# Tuning a nanobody against a DUF3343 protein

The target was a DUF3343 domain-containing protein from a Clostridiales bacterium, possibly a single domain of it. The site was a largely helical surface, rich in alanine, with adjoining loops.

Target sequence: MVDCTAVIGSMTTAQKAQKALATAAIRANVVKLDSSVTKRGCAYGVEYDCIQEANVKAVLNASGICISRIVRGGGYM

Starting nanobody: QVQLVESGGGLVQAGDSLRLSCAASGLTSSIIIEGWFRQAPGREREFVASIHVKSGEKYGTDSVKGRFAISRDNAKNTMYLQMNSLKPEDTAVYYCAAITRSPSGTLSVYWGQGTQVTVSS

Modelled complex:
């Protein structure tokens, strides 16, 4: 399994994103991202199984939640 | 399968109100999210508002908050967008959309064909 992260922004917006994904039965965790990823300081996103990426994009778009970028940081095996 | 049919668009003047309707048919019990998007000429389609069926949670883009209200009559499988205090910049084709979840967990997105809203100054 490989984890993907949709970078969003504020903690509040990332929490809204997680709740929206839960209504679609998509498991996701809110994660804090450091400045090496965001280039502007800390930001928040949602981490999900990469196989769900198309569904994550659809749900967040339908919830008015913008994704600034997607980072693929799956397992290191 | 879900079919979506929009109605209620038209030509109005700035400050007027319109109510858009989106009637859903087919496997409507599978719908988990419904929403409105709009597309102005030469622009990308943008999110306007949505409602999540199970939670009742509503979302709206900042430019329409306080002016547009989304609602859903679950018994009629019909979603509405009440648009008040319309501005020329609200001119667009408005699309309804639905996200469905199958028993297997597959999500699908369905779109209506759109209804034109034109707001003259």
């Amino acid at each position: 399994m490989v984890d993907c992260t949709a970078v969003i922004g504020s903690m509040t917006t990332a929490q809204k994103a997680q709740k929206a994904l839960a209504t679609a039965a998509i498991r996701a965790n809110v994660v804090k991202l450091d400045s090496s990823v965001t280039k502007r300081g800390c930001a928040y996103g949602v981490e999900y199984d990469c196989i769900q990426e198309a569904n994550v994009k659809a749900v967040l778009n339908a919830s008015g939640i913008c994704i600034s970028r997607i980072v693929r940081g799956g397992g290191y095996m | 399968q879900v079919q979506l049919v929009e109605s209620g668009g038209g030509l109005v003047q700035a400050g007027d109100s319109l109510r858009l309707s989106c009637a859903a048919s087919g496997l409507t019990s599978s719908i988990i999210i419904e929403g409105w998007f709009r597309q102005a000429p030469g622009r990308e389609r943008e999110f306007v508002a949505s409602i999540h069926v199970k939670s009742g949670e509503k979302y709206g883009t900042d430019s329409v908050k306080g002016r547009f209200a989304i609602s859903r009559d679950n018994a009629k499988n019909t979603m509405y967008l009440q648009m008040n205090s319309l501005k020329p910049e609200d001119t667009a084709v408005y699309y309804c959309a639905a996200i469905t979840r199958s028993p297997s967990g597959t999500l699908s997105v369905y779109w209506g064909q759109g209804t034109q809203v034109t707001v003259s100054s």

Whether each swap helped or hurt binding was predicted by computer, as were the structures, and nothing was checked experimentally. Numbering runs sequentially along each chain, and residues belong to the nanobody unless labelled as the target's. Each step built on the current lead, initially the starting nanobody, and only improvements were kept.

## 1. I32S and L107Y

Together, I32S and L107Y weakened the modelled interaction. I32 in CDR1 had rested against target A24, and L107 in CDR3 against target N55. The variant could not be placed reliably, so its contacts were unknown.

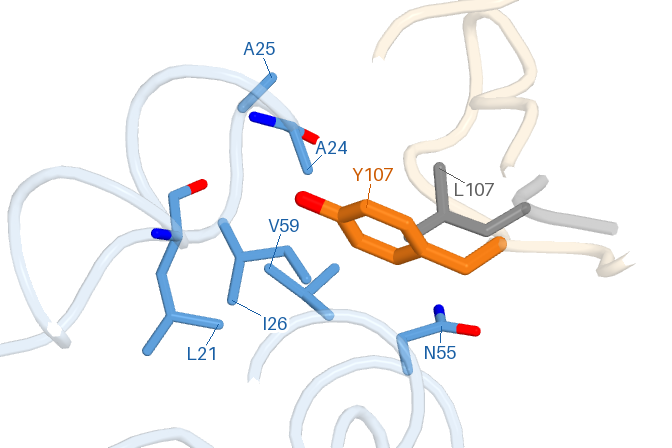
L107Y is overlaid on the earlier pose near target I26, N55 and V59, with the old side chain gray, the new one orange and target residues blue. These views use one predicted model apiece and draw its polar contacts as dashes; some don't hold up in repeat predictions, and the text doesn't count them.

## 2. H52Y

With H52Y in CDR2, the modelled interaction got weaker. Histidine had touched target A20 and hydrogen-bonded to target T23 and S63. No dependable pose emerged for tyrosine, whose larger ring may not have suited that bonding geometry.

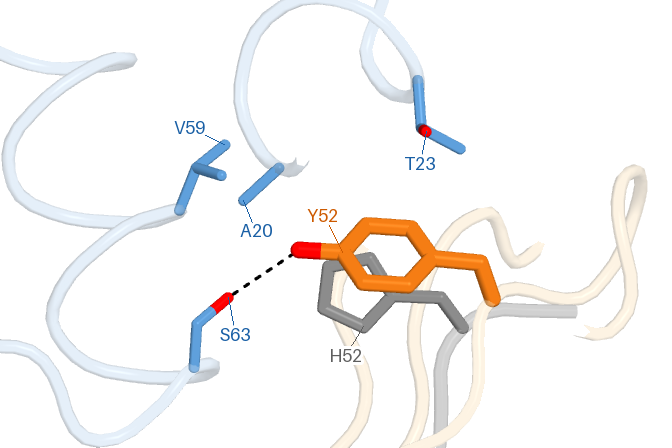
H52Y is shown with target A20, T23 and S63.

## 3. I32Y, H52L and R101V

Combining I32Y, H52L and R101V gave a weaker modelled interaction. I32 had contacted target A24, while R101 in CDR3 had hydrogen-bonded to that residue's backbone. The new pose was uncertain, but leucine and valine side chains cannot supply the hydrogen bonds of H52 and R101, a plausible cost.

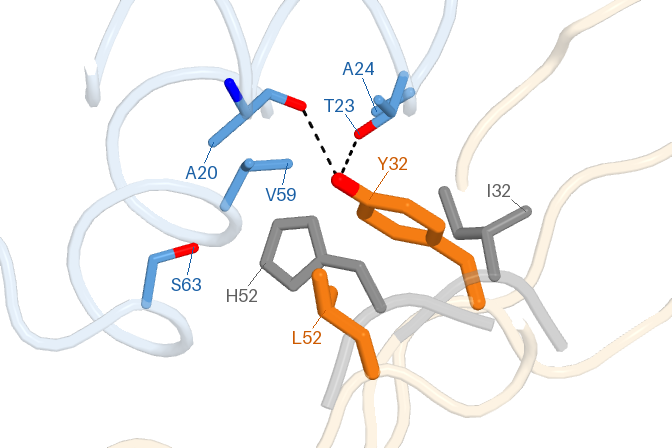
I32Y and H52L appear beside target T23, A24 and S63.

## 4. Y59F, I99Q and R101Y

The modelled interaction weakened with Y59F, I99Q and R101Y. Y59 in CDR2 had leaned on target S63, I99 in CDR3 on target A58, V59 and A62, and R101 on target A25. Polar glutamine may have suited its nonpolar neighbours poorly, but the pose was unresolved and no swap was isolated.

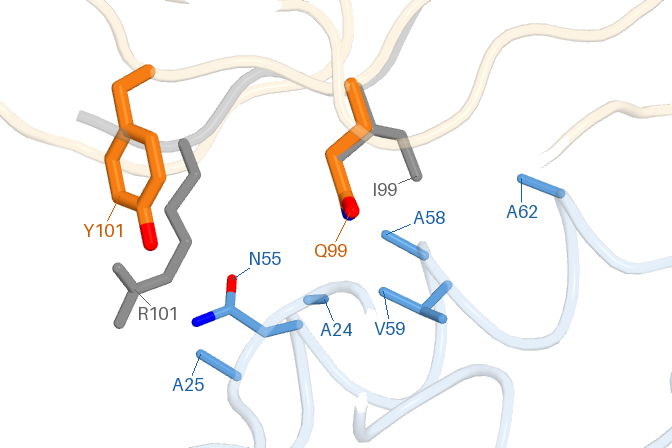
I99Q and R101Y are overlaid on the earlier pose near target A24, A25, A58 and A62.

## 5. S50V, H52F and Y59K

S50V, H52F and Y59K, all in CDR2, left the modelled interaction weaker. S50 had hydrogen-bonded to the backbone of target A62. Removing its hydroxyl along with the ring nitrogens of H52 probably sacrificed polar contacts, though no trustworthy pose showed this.

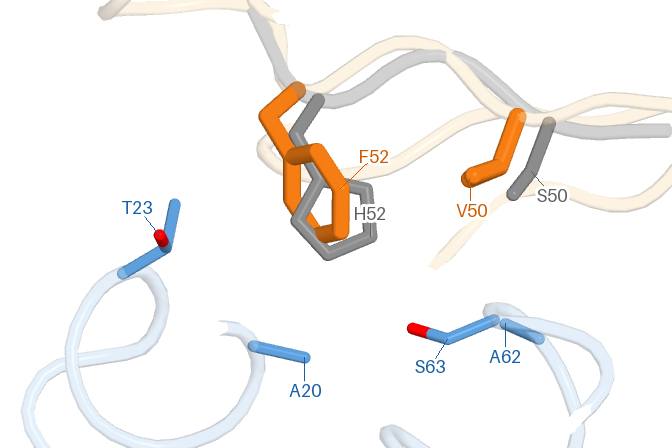
H52F and S50V are shown with target T23, A62 and S63.

## 6. E57D and T106R

E57D and T106R made the modelled interaction much stronger, and both entered the current lead. Neither original residue had held a steady target contact. D57 in CDR2 now formed a salt bridge with target K19, whereas R106 in CDR3 found no lasting partner, and R101 lost its packing against target A25. The shorter acid may have positioned its charge better, although the swaps were not tested separately.

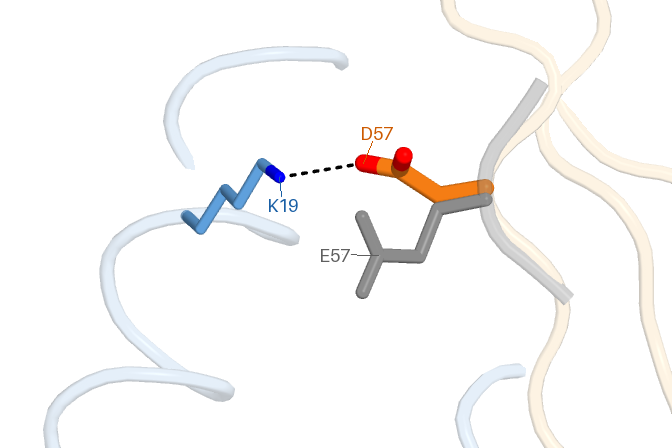
E57D appears beside target K19.

## 7. S50F and H52T

After S50F and H52T, the modelled interaction was far weaker. The original residues had hydrogen-bonded to target A62, T23 and S63, and the variant had no convincing placement. Phenylalanine may have crowded the target backbone, and threonine may have been too short to replace histidine.

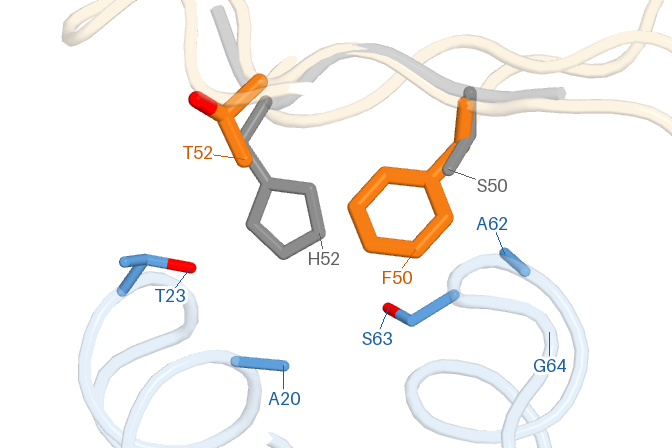
S50F and H52T are overlaid on the earlier pose near target T23, A62 and S63.

## 8. S50T

S50T alone sharply weakened the modelled interaction. The hydrogen bond to target A62 vanished, as did packing by framework residues F37 and F47 on target N61 and A62, respectively, and by Y59 on target S63. Threonine keeps a hydroxyl, so the result suggested little room for even an extra methyl group.

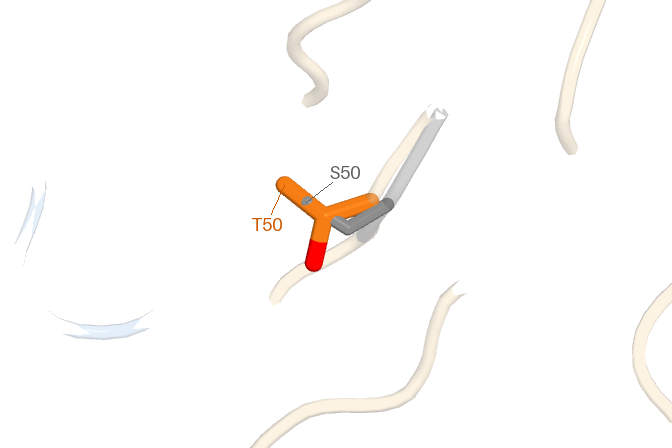
S50T is shown with the old binder overlaid on the new pose and no target residue close enough to draw.

## 9. S50K, I99T and R101K

A much weaker modelled interaction followed S50K, I99T and R101K. The nanobody adopted a different pose, in which these positions left target A24, A58 and A62. K50 formed a salt bridge with target E47 and hydrogen-bonded to the backbone of target G74 and Y76, T99 met target M77, and K101 had no steady partner. Attractive new contacts evidently did not compensate for leaving the old arrangement.

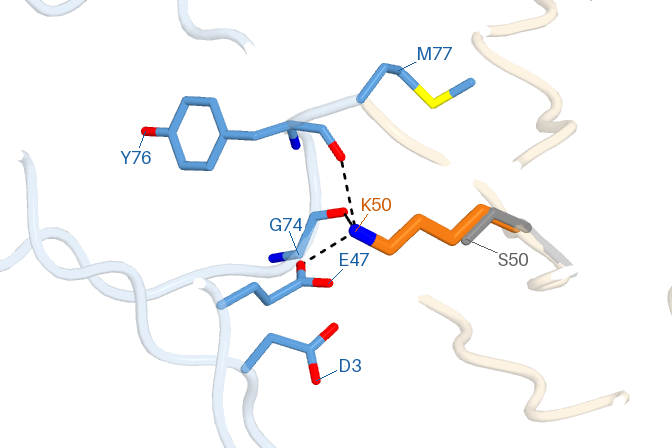
S50K appears near target E47, G74 and Y76, with the old binder overlaid on the new pose.

## 10. Y59N

The modelled interaction became far weaker with Y59N. Tyrosine had lain against target S63, whereas asparagine made no stable contact and the pose changed. The aromatic side chain may have helped orient the nanobody.

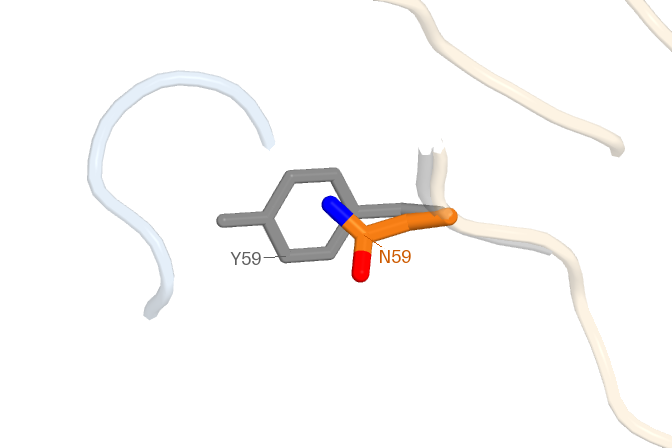
Y59N is shown with the old binder overlaid on the new pose and no target residue within drawing range.

## 11. I99Y

I99Y strengthened the modelled interaction and joined the current lead. Like isoleucine, tyrosine sat against target A58 and A62. Elsewhere, I33 gained contact with target A62, and Y59 with target K16 and A20, while I32 left target A24 and H52 lost its hydrogen bond to target S63. The benefit may have come from this wider resettling.

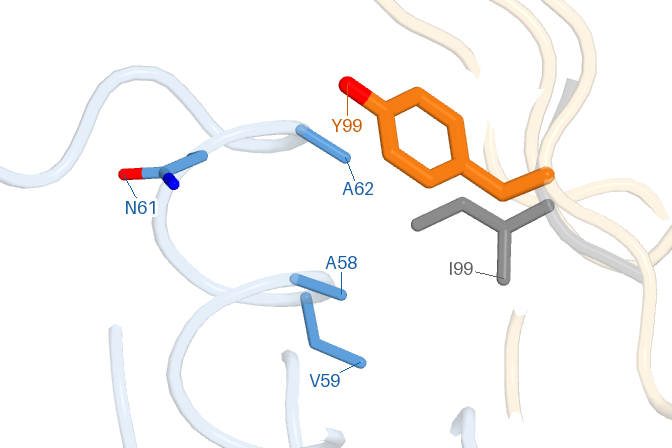
I99Y appears with target A58, V59, N61 and A62.

## 12. S50N and R106I

Pairing S50N with R106I greatly weakened the modelled interaction. S50 had bonded to the backbone of target A62, while R106 had only grazed target N55. The new pose was unreliable, but step 8 made the loss of serine the likelier cause.

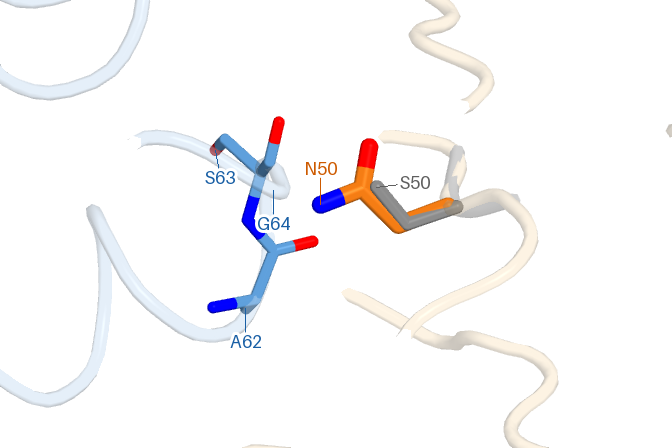
S50N is overlaid on the earlier pose near target A62, S63 and G64.

## 13. Y59R

Y59R produced a much weaker modelled interaction. Tyrosine had contacted target K16, A20 and S63, and the arginine variant yielded no clear pose. Losing the ring's packing probably hurt, perhaps compounded by placing positive charge near a target lysine.

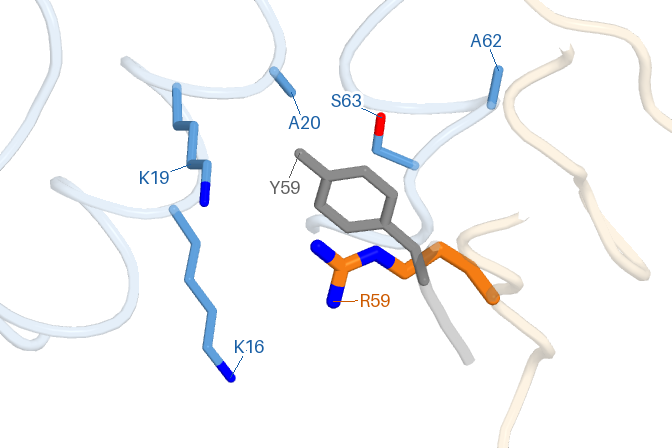
Y59R is shown with target K16, K19, A20 and S63.

## 14. Y59H and Y99V

With Y59H and Y99V, the modelled interaction got far weaker. Both swaps shrank packing side chains, Y59 against target K16, A20 and S63, and Y99 against target A58 and A62. The variant's placement was uncertain, and this step alone could not separate their effects.

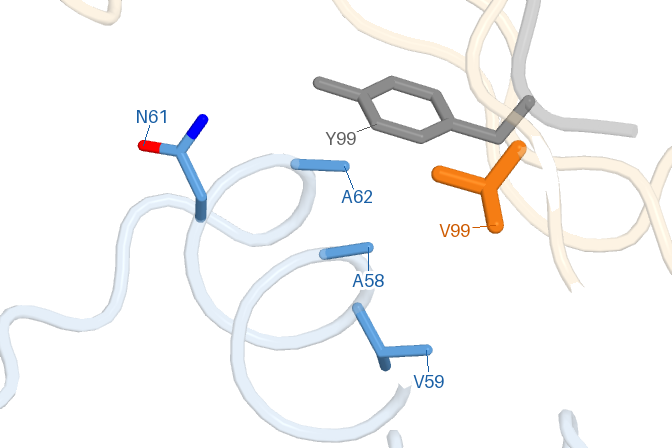
Y99V appears beside target A58 and A62.

## 15. H52Y and Y99L

H52Y and Y99L weakened the modelled interaction substantially. H52 had hydrogen-bonded to target T23, and Y99 had covered target A58 and A62. No reliable new contacts were available, but H52Y had already hurt by itself and was the natural suspect.

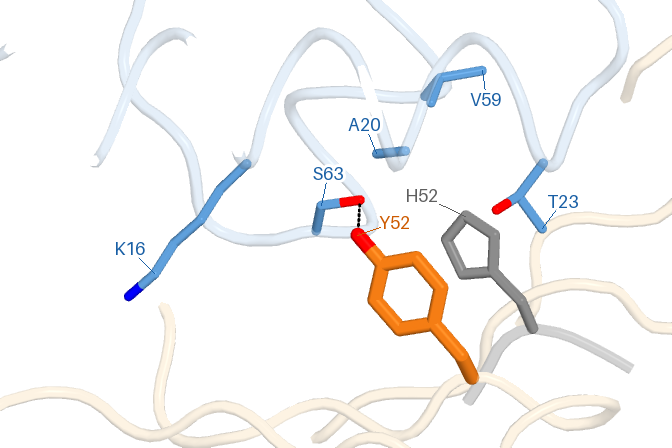
H52Y is shown with target K16, A20, T23 and S63.

## 16. E34M, Y99V and S108N

The modelled interaction grew stronger with E34M, Y99V and S108N, and all passed into the current lead. Positions 34 in CDR1 and 108 in CDR3 had no steady target contact before or after, and V99 only brushed the target alanines that tyrosine had covered. H52 regained its hydrogen bond to target S63, while L107 lost contact with target A58. These contacts did not clearly explain the gain, but valine's acceptability here pointed to Y59H as the likelier problem in step 14.

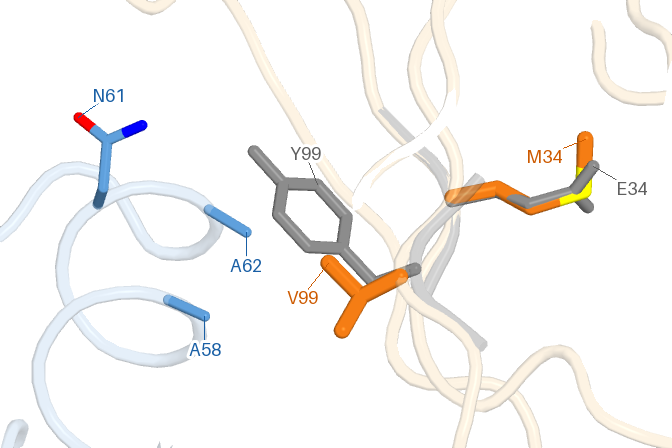
Y99V and E34M appear with target A58, N61 and A62.

## 17. L107N

L107N made the modelled interaction much weaker. Asparagine kept both the backbone hydrogen bond and the packing with target N55, and R101 even gained contacts with target A25. The contacts therefore left the loss unexplained, though burying a polar amide in place of leucine may have been costly.

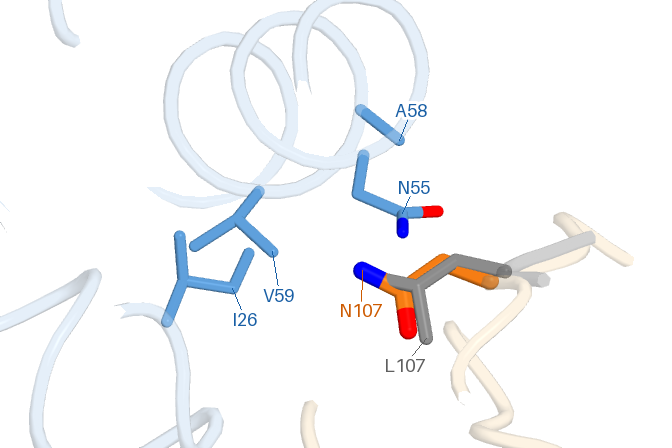
L107N is shown with target I26, N55, A58 and V59.

## The resulting design

The best design came from step 16 and carried E34M, E57D, I99V, T106R and S108N. Its modelled interaction was much stronger than the starting nanobody's, and its interface was predicted with confidence.

Final sequence: QVQLVESGGGLVQAGDSLRLSCAASGLTSSIIIMGWFRQAPGREREFVASIHVKSGDKYGTDSVKGRFAISRDNAKNTMYLQMNSLKPEDTAVYYCAAVTRSPSGRLNVYWGQGTQVTVSS

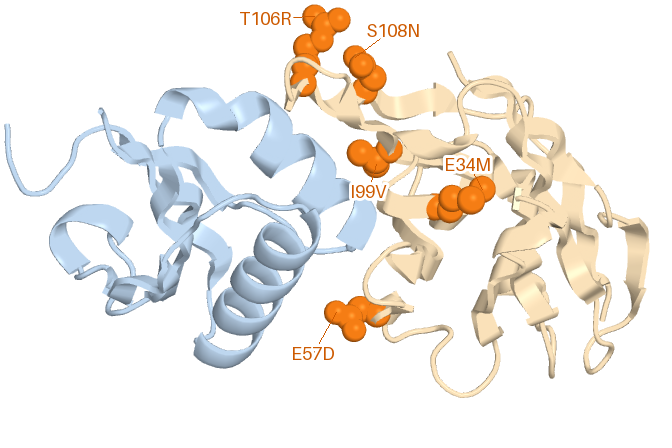
The final complex is shown with the target pale blue, the binder pale orange and side chains that differ from the start as orange spheres.

## What this target wants

The predictions favored an interface carried largely by CDR2: a small serine at 50 for the backbone of target A62, histidine at 52 for target T23 and S63, and tyrosine at 59 for packing on target S63. They also favored aspartate at 57 opposite target K19, although it arrived together with R106. In CDR3, leucine at 107 was preferred to asparagine, while position 99 accommodated isoleucine, tyrosine or valine in different leads. I32, I33, F37 and F47 supplied surrounding packing, and R101 bonded to the backbone of target A24.

The predictions argued against enlarging S50, replacing H52 or Y59, or putting a polar amide at 107. Every variant that did so had a weaker modelled interaction.